The target is a bacterial DUF2442 domain-containing protein: MYRIFSGVVPMPNYLLKLYLRNGSVRFFDVKSYLKKNEFEILKDMSLFNNVCLNKFDEICWKDLNLKIDKEIVISNMY

The starting binder is a nanobody of 114 residues: QVQLVETGGGLVQPGGSLRLSCTASGFLSSFSFMTWYRQAPGKQRELVAVIWKEGDRTNYTDSVRGRFTISRDNTKNMVYLQMNSLKPEDTAVYYCNVSRSGSWGQGTQVTVSS

Here is the predicted structure of the unmutated complex.
């Protein structure tokens, strides 16, 4: 099982700070997802801040059963 | 601005059941999701349940999963929370909310005590 991420930290303005196992740091902007009906609930910052990584390197909000595919995050992080 | 009215709270013994109801100004079919939150004295308001308009998909916080059921009835413009197997730790003021709401209702008190 190949893992790329070692951590995720919620930042202001719906940004996620991503720590990679190679030691680099990247960012992923969630704002485009907030336009999607199922993700709109994350506009509540207290819910957005409860983000985690699962064992498949997916970005998750487990209390909402929401996740963002690893490949999408990798393709759009900067 | 969305007005929210919660009803159905009360005093109940452990193991009992209650059904909470919520009305919102405007049509429920226009909201992407509807939620129930609760707030115990001295604690932060916490999510309890969510129902999304698409597919009527639901999710629950772990402490209530299997005991509570969120549902909606668009023809009556109502959101419900069926609460079974109630425990003292479920004691709180319960609030409903809807997508794009900027406000909270008064909530409805649920008290579970022996």
């Amino acid at each position: 099982m190949y893992r790329i991420f070692s951590g995720v930290v919620p930042m202001p303005n719906y940004l996620l700070k991503l720590y990679l196992r190679n030691g680099s740091v990247r960012f992923f902007d969630v704002k485009s997802y907030l336009k999607k009906n199922e993700f709109e609930i994350l506009k509540d910052m207290s819910l957005f801040n409860n983000v985690c990584l699962n064992k498949f390197d997916e970005i998750c909000w487990k209390d909402l059963n929401l996740k963002i595919d690893k490949e999408i995050v990798i393709s759009n992080m900067y | 601005q969305v007005q929210l009215v919660e009803t159905g709270g009360g005093l109940v013994q452990p193991g009992g059941s209650l059904r909470l109801s919520c009305t919102a100004s405007g049509f429920l079919s226009s909201f992407s999701f509807m939620t129930w939150y609760r707030q115990a004295p001295g604690k932060q308001r916490e999510l309890v349940a969510v129902i999304w308009k698409e597919g009527d998909r639901t999710n629950y916080t772990d402490s209530v999963r299997g005991r509570f059921t969120i549902s909606r009835d668009n023809t009556k413009n109502m959101v419900y929370l069926q609460m079974n197997s109630l425990k003292p730790e479920d004691t709180a003021v319960y609030y409903c909310n809807v997508s794009r709401s900027g406000s909270w209702g008064q909530g409805t008190q649920v008290t579970v005590s022996s």

Residues are numbered sequentially along each chain, not by an antibody scheme. Every structure and binding outcome here is computed, and none is measured.

The site on the target combines acidic residues (Glu38, Glu40, Asp44, Asp63) with hydrophobic ones (Ile41, Leu47, Leu64, Leu66). From the binder's CDR1, Ser32 hydrogen-bonds to Glu40, and Phe33 rests against Glu40 and Ile41. From its CDR2, Trp52 lies against Glu38, Leu64 and Leu66, while Arg57 pairs with Glu38. Each mutant is built on, and compared with, the best design so far, which we call the template.

What is your call on R57F: keep, cut, or indifferent? Cut; predicted binding is far worse. The binder's Arg57 forms a salt bridge with target Glu38, which an uncharged phenyl ring cannot do. That loss is a plausible cause, although the mutant has no reliable placement on the target for us to inspect.

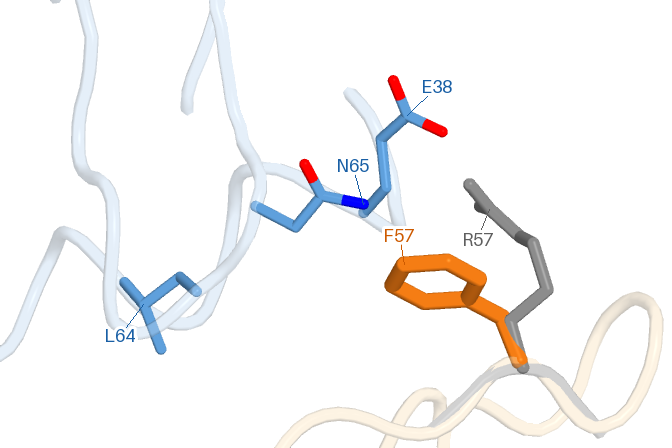
R57F is laid onto the template's pose near target Glu38, Leu64 and Asn65, with the old side chain gray, the new one orange and target residues blue. Dashes in these pictures mark polar contacts in a single prediction; the text counts only contacts that most of the models share.

How does F33Y fare against the template? It is predicted to fare better, and becomes the new template. Tyrosine adds a hydroxyl to this CDR1 ring and rests on the same target residues, Glu40 and Ile41. Elsewhere, the binder's framework Leu47 gains contact with target Asp63. The contacts at position 33 do not themselves explain the gain.

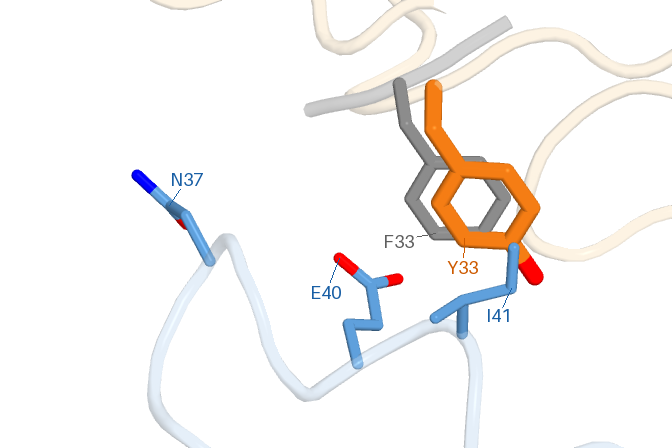
F33Y is shown with target Asn37, Glu40 and Ile41.

Is S32D+Y33F an upgrade or a downgrade? A large predicted downgrade, with no dependable bound arrangement. The binder's Ser32 hydrogen-bonds to target Glu40, and aspartate would put a negative charge beside that carboxylate. Repulsion is a reasonable suspect, but the mutant also undoes the tyrosine substitution, so we cannot apportion the loss.

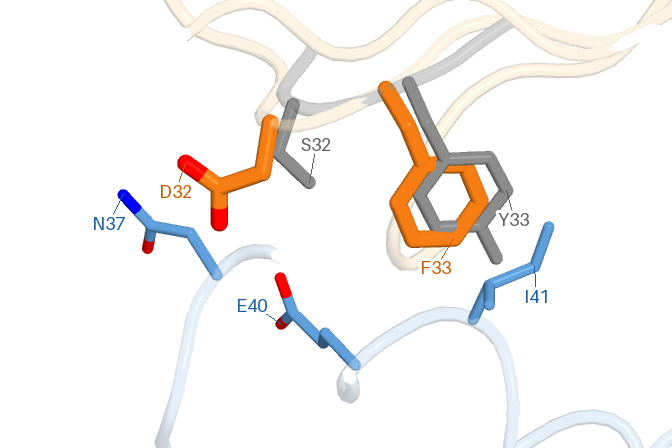
S32D+Y33F is shown with target Asn37, Glu40 and Ile41.

Does S99N cost us anything? Yes, modelled binding weakens. Ser99, in the binder's CDR3, only grazes target Glu40, and with asparagine the binding geometry becomes uncertain. The larger amide may fit poorly, but so faint a contact explains little.

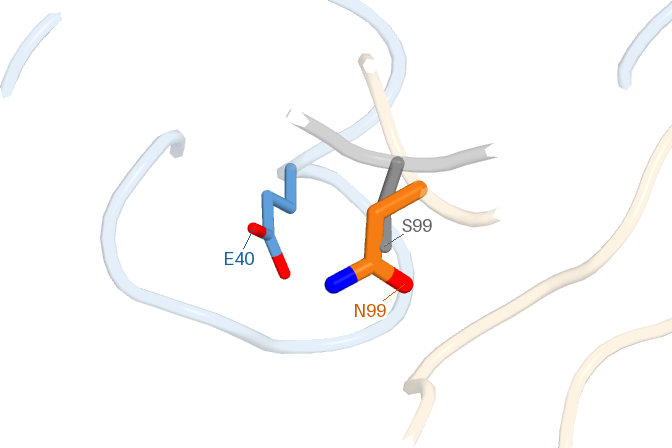
S99N is shown beside target Glu40.

Would you keep Y33M, cut it, or be indifferent? Cut it; computed binding falls sharply. The binder's Tyr33 lies against target Glu40 and Ile41, whereas the methionine mutant finds no convincing position. Methionine is hydrophobic but flexible, which suggests that this surface prefers a flat, rigid ring.

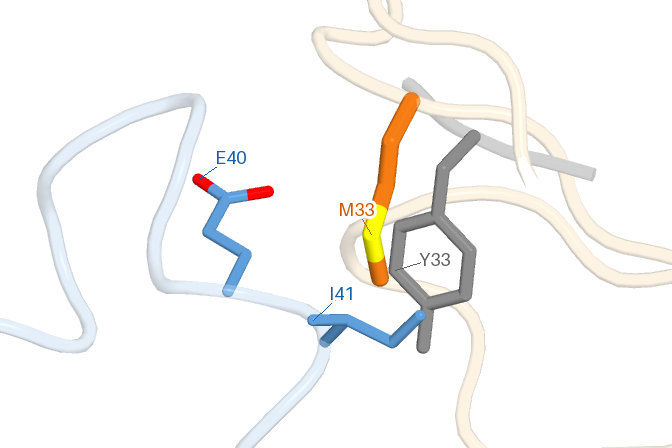
Y33M is shown with target Glu40 and Ile41.

How does M34D+S99G compare with the template? It is predicted to fare worse, and its placement is unclear. The binder's Met34, in CDR1, has no lasting target contact, and its Ser99 just brushes target Glu40. Aspartate might disturb the nanobody's own packing, and glycine might loosen CDR3, but the contacts establish neither.

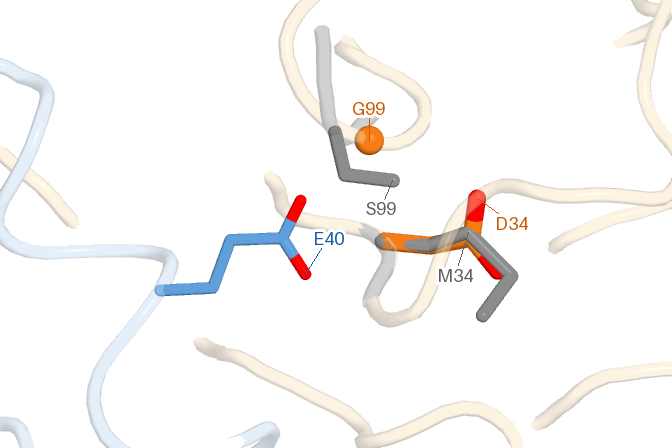
M34D+S99G is shown with target Glu40.

Upgrade or downgrade: where would you put L28I? Neither; the prediction is a sideways move, and the template keeps Leu28. Neither leucine nor its isomer makes a persistent target contact from this CDR1 position, which fits the lack of effect.

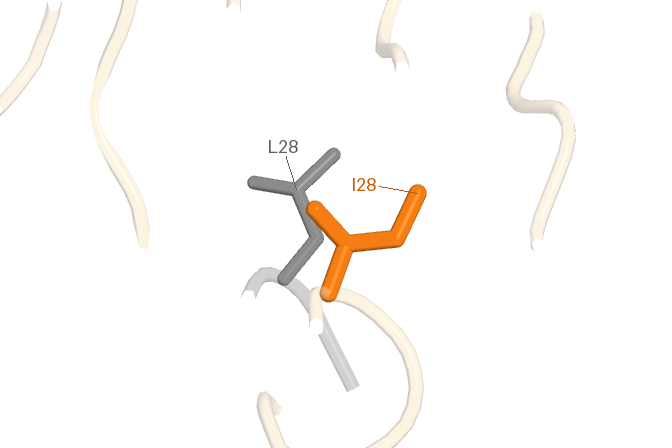
L28I is shown with no target residue close enough to draw.

Is there a price for S32T+R57W? Yes, a heavy loss of predicted binding, with no trustworthy complex. Threonine retains a hydroxyl like the one the binder's Ser32 offers target Glu40, but adds a methyl group. Tryptophan removes the charge that pairs with target Glu38. The result echoes R57F, though either substitution could contribute.

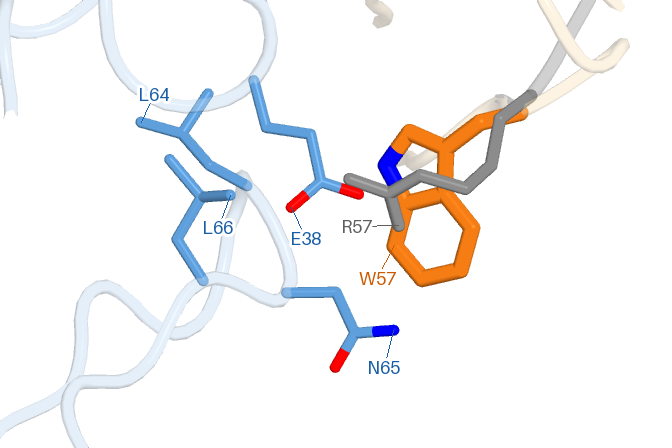
R57W is laid onto the template's pose near target Glu38, Leu64, Asn65 and Leu66.

Keep, cut, or indifferent for T35H+R100F? Cut; expected binding is much worse. In the template, Thr35 of CDR1 lightly touches target Ile41, and Arg100 of CDR3 skims target Glu40. The mutant cannot be placed with confidence. Histidine may crowd its neighbors, or losing a positive charge near an acidic surface may hurt; the pair leaves this open.

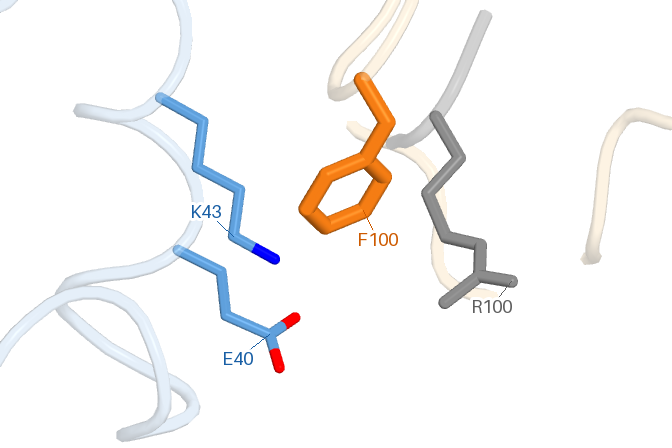
R100F is shown with target Glu40 and Lys43.

How well does S32A+R57I do? Far worse than the template in the prediction, and without a settled binding mode. Alanine lacks the hydroxyl that bonds to target Glu40, and isoleucine cannot form the salt bridge to target Glu38. Both trade a polar partner of a carboxylate for hydrocarbon, probably a poor exchange here.

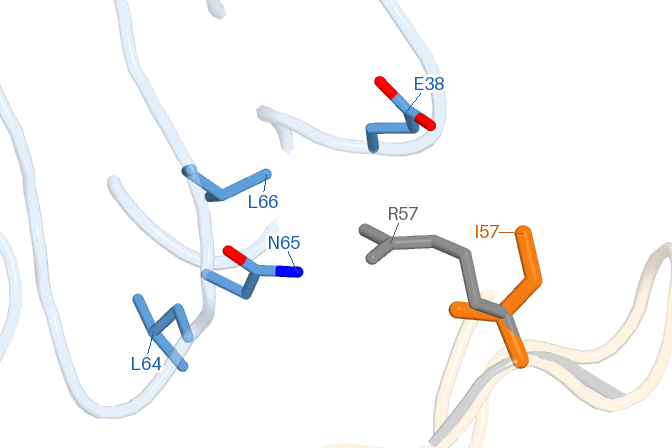
R57I is laid onto the template's pose near target Glu38, Leu64, Asn65 and Leu66.

Would you call R57K+N59G an upgrade or a downgrade? A large predicted upgrade, and both CDR2 substitutions enter the template. Lys57 preserves the salt bridge to target Glu38, lies against Glu38 and Asn65, and hydrogen-bonds to the Asn65 backbone. Gly59 gives up asparagine's hydrogen bonds to the backbone of target Lys62 and Asp63, along with most of its packing against Leu64 and Asn65.

Now look at the neighbors. The binder's Thr58 backbone gains a hydrogen bond to target Asn65, its Tyr60 bonds backbone to backbone with target Asp63, and its Val50 reaches target Leu64. Meanwhile, binder Tyr37 loses its bond to target Asp44, and binder Leu47 loses contact with Asp63. Removing a side chain may let the two backbones approach, but neither substitution can take the credit alone.

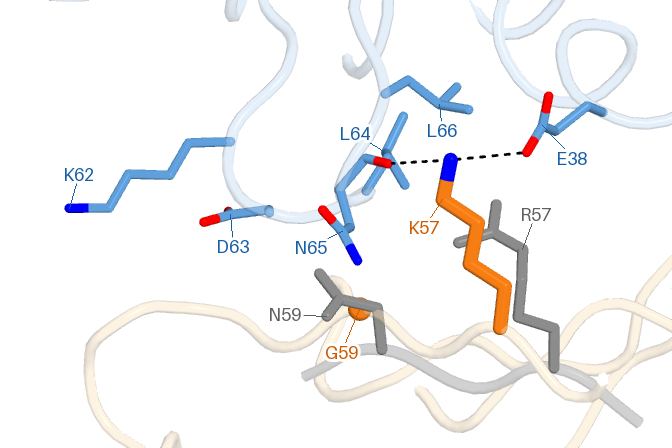
R57K+N59G is shown with target Glu38 and Lys62 through Leu66.

Do we lose anything with W52Y+G55N? No, modelled binding improves, and both CDR2 substitutions are carried forward. Tryptophan bonds to the backbone of target Glu38; tyrosine bonds instead to that of target Leu64, still packing against Glu38 and Leu66 but no longer Leu64. Asn55 brushes Glu38, where glycine has no steady contact. The binder's Arg100 also ceases to sit near the like-charged target Lys43. Any of these changes might help.

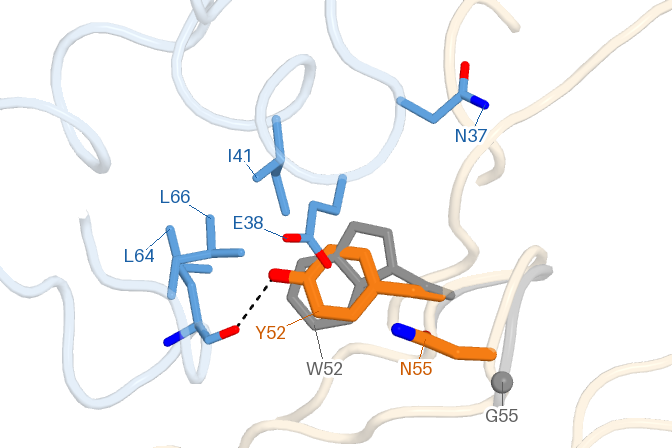
W52Y+G55N is shown with target Asn37, Glu38, Ile41, Leu64 and Leu66.

What is your verdict on Y52K: keep, cut, or indifferent? Cut; predicted binding drops steeply. Lysine hydrogen-bonds to the backbone of target Leu64 and Asn65, but the ring's packing against target Glu38 and Leu66 disappears. Hydrogen bonds alone apparently cannot replace it.

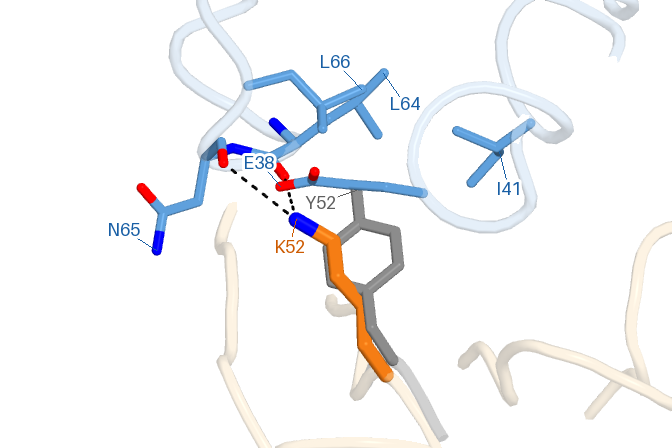
Y52K is shown with target Glu38, Ile41, Leu64, Asn65 and Leu66.

And how does Y52V fare? Far worse, as computed. Valine still touches target Glu38, but loses both the Leu66 contact and the bond to the Leu64 backbone. A new hydrogen bond from binder Glu54 to target Asn37 does not appear to compensate. This position seems to need the reach and breadth of a ring.

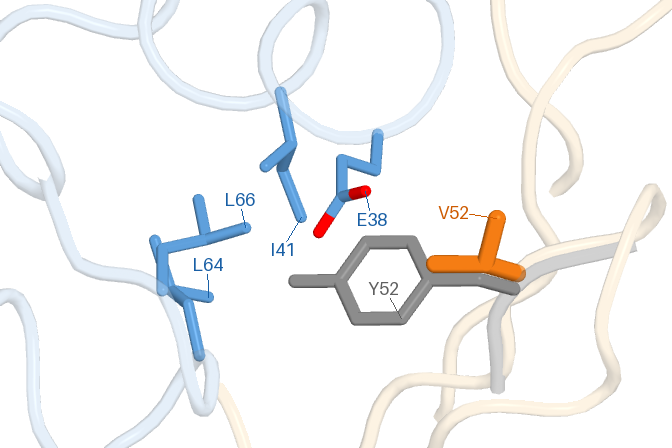
Y52V is shown with target Glu38, Ile41, Leu64 and Leu66.

On this template, is Y33F an upgrade or a downgrade? Neither; predicted binding is about level, and Tyr33 stays. Both rings rest on target Glu40 and Ile41. Tyrosine's earlier advantage may therefore depend on the surrounding design.

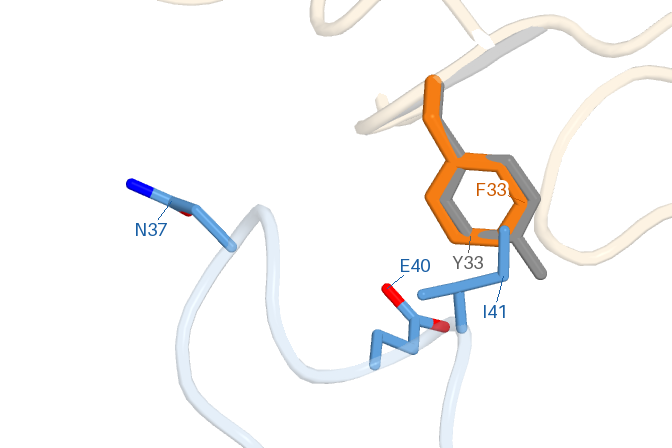
Y33F is shown with target Asn37, Glu40 and Ile41.

Does Y33L+Y52K carry a cost? Yes, a large one in predicted binding, and no credible complex emerges. The binder loses one ring against target Glu40 and Ile41 and another against Glu38 and Leu66. Since Y52K is already very damaging alone, we cannot tell what leucine contributes.

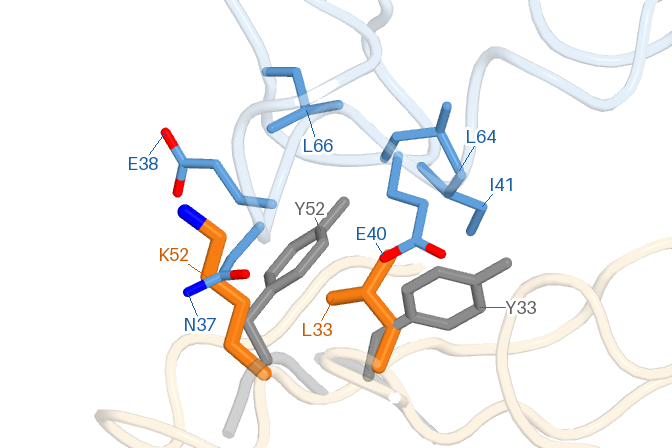
Y33L+Y52K is laid onto the template's pose near target Glu38, Glu40, Ile41, Leu64 and Leu66.

The best design overall carries F33Y+W52Y+G55N+R57K+N59G, and is predicted to bind far better than the start, with a confidently modelled interface: QVQLVETGGGLVQPGGSLRLSCTASGFLSSFSYMTWYRQAPGKQRELVAVIYKENDKTGYTDSVRGRFTISRDNTKNMVYLQMNSLKPEDTAVYYCNVSRSGSWGQGTQVTVSS

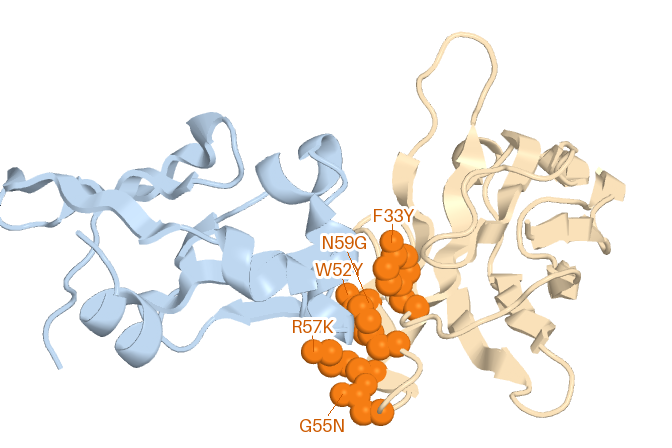
The final complex shows the target in pale blue and the binder in pale orange, with side chains that differ from the start as orange spheres.

So what does this target want from a binder? The predictions favor two aromatic rings: tyrosine or phenylalanine at binder position 33, against target Glu40 and Ile41, and tyrosine at 52, against target Glu38 and Leu66. The binder's Val50 adds hydrophobic contact with target Ile41 and Leu64, and its Leu47 meets the target's own Leu47.

They also favor polar and positive partners for the target's acids. In the final model, binder Lys57 pairs with Glu38, binder Ser32 and Arg100 engage Glu40, and binder Thr61 and Arg65 engage Asp63. Lysine at 57 together with glycine at 59 brings the largest predicted gain, accompanied by hydrogen bonds from the binder's backbone at 58 and 60 to target Asn65 and Asp63.

The predictions argue against a hydrophobic residue at 57, a nonaromatic one at 33 or 52, and asparagine at 99. Replacing the binder's Ser32, Met34, Thr35 or Arg100 also looks risky, though that evidence comes only from paired substitutions.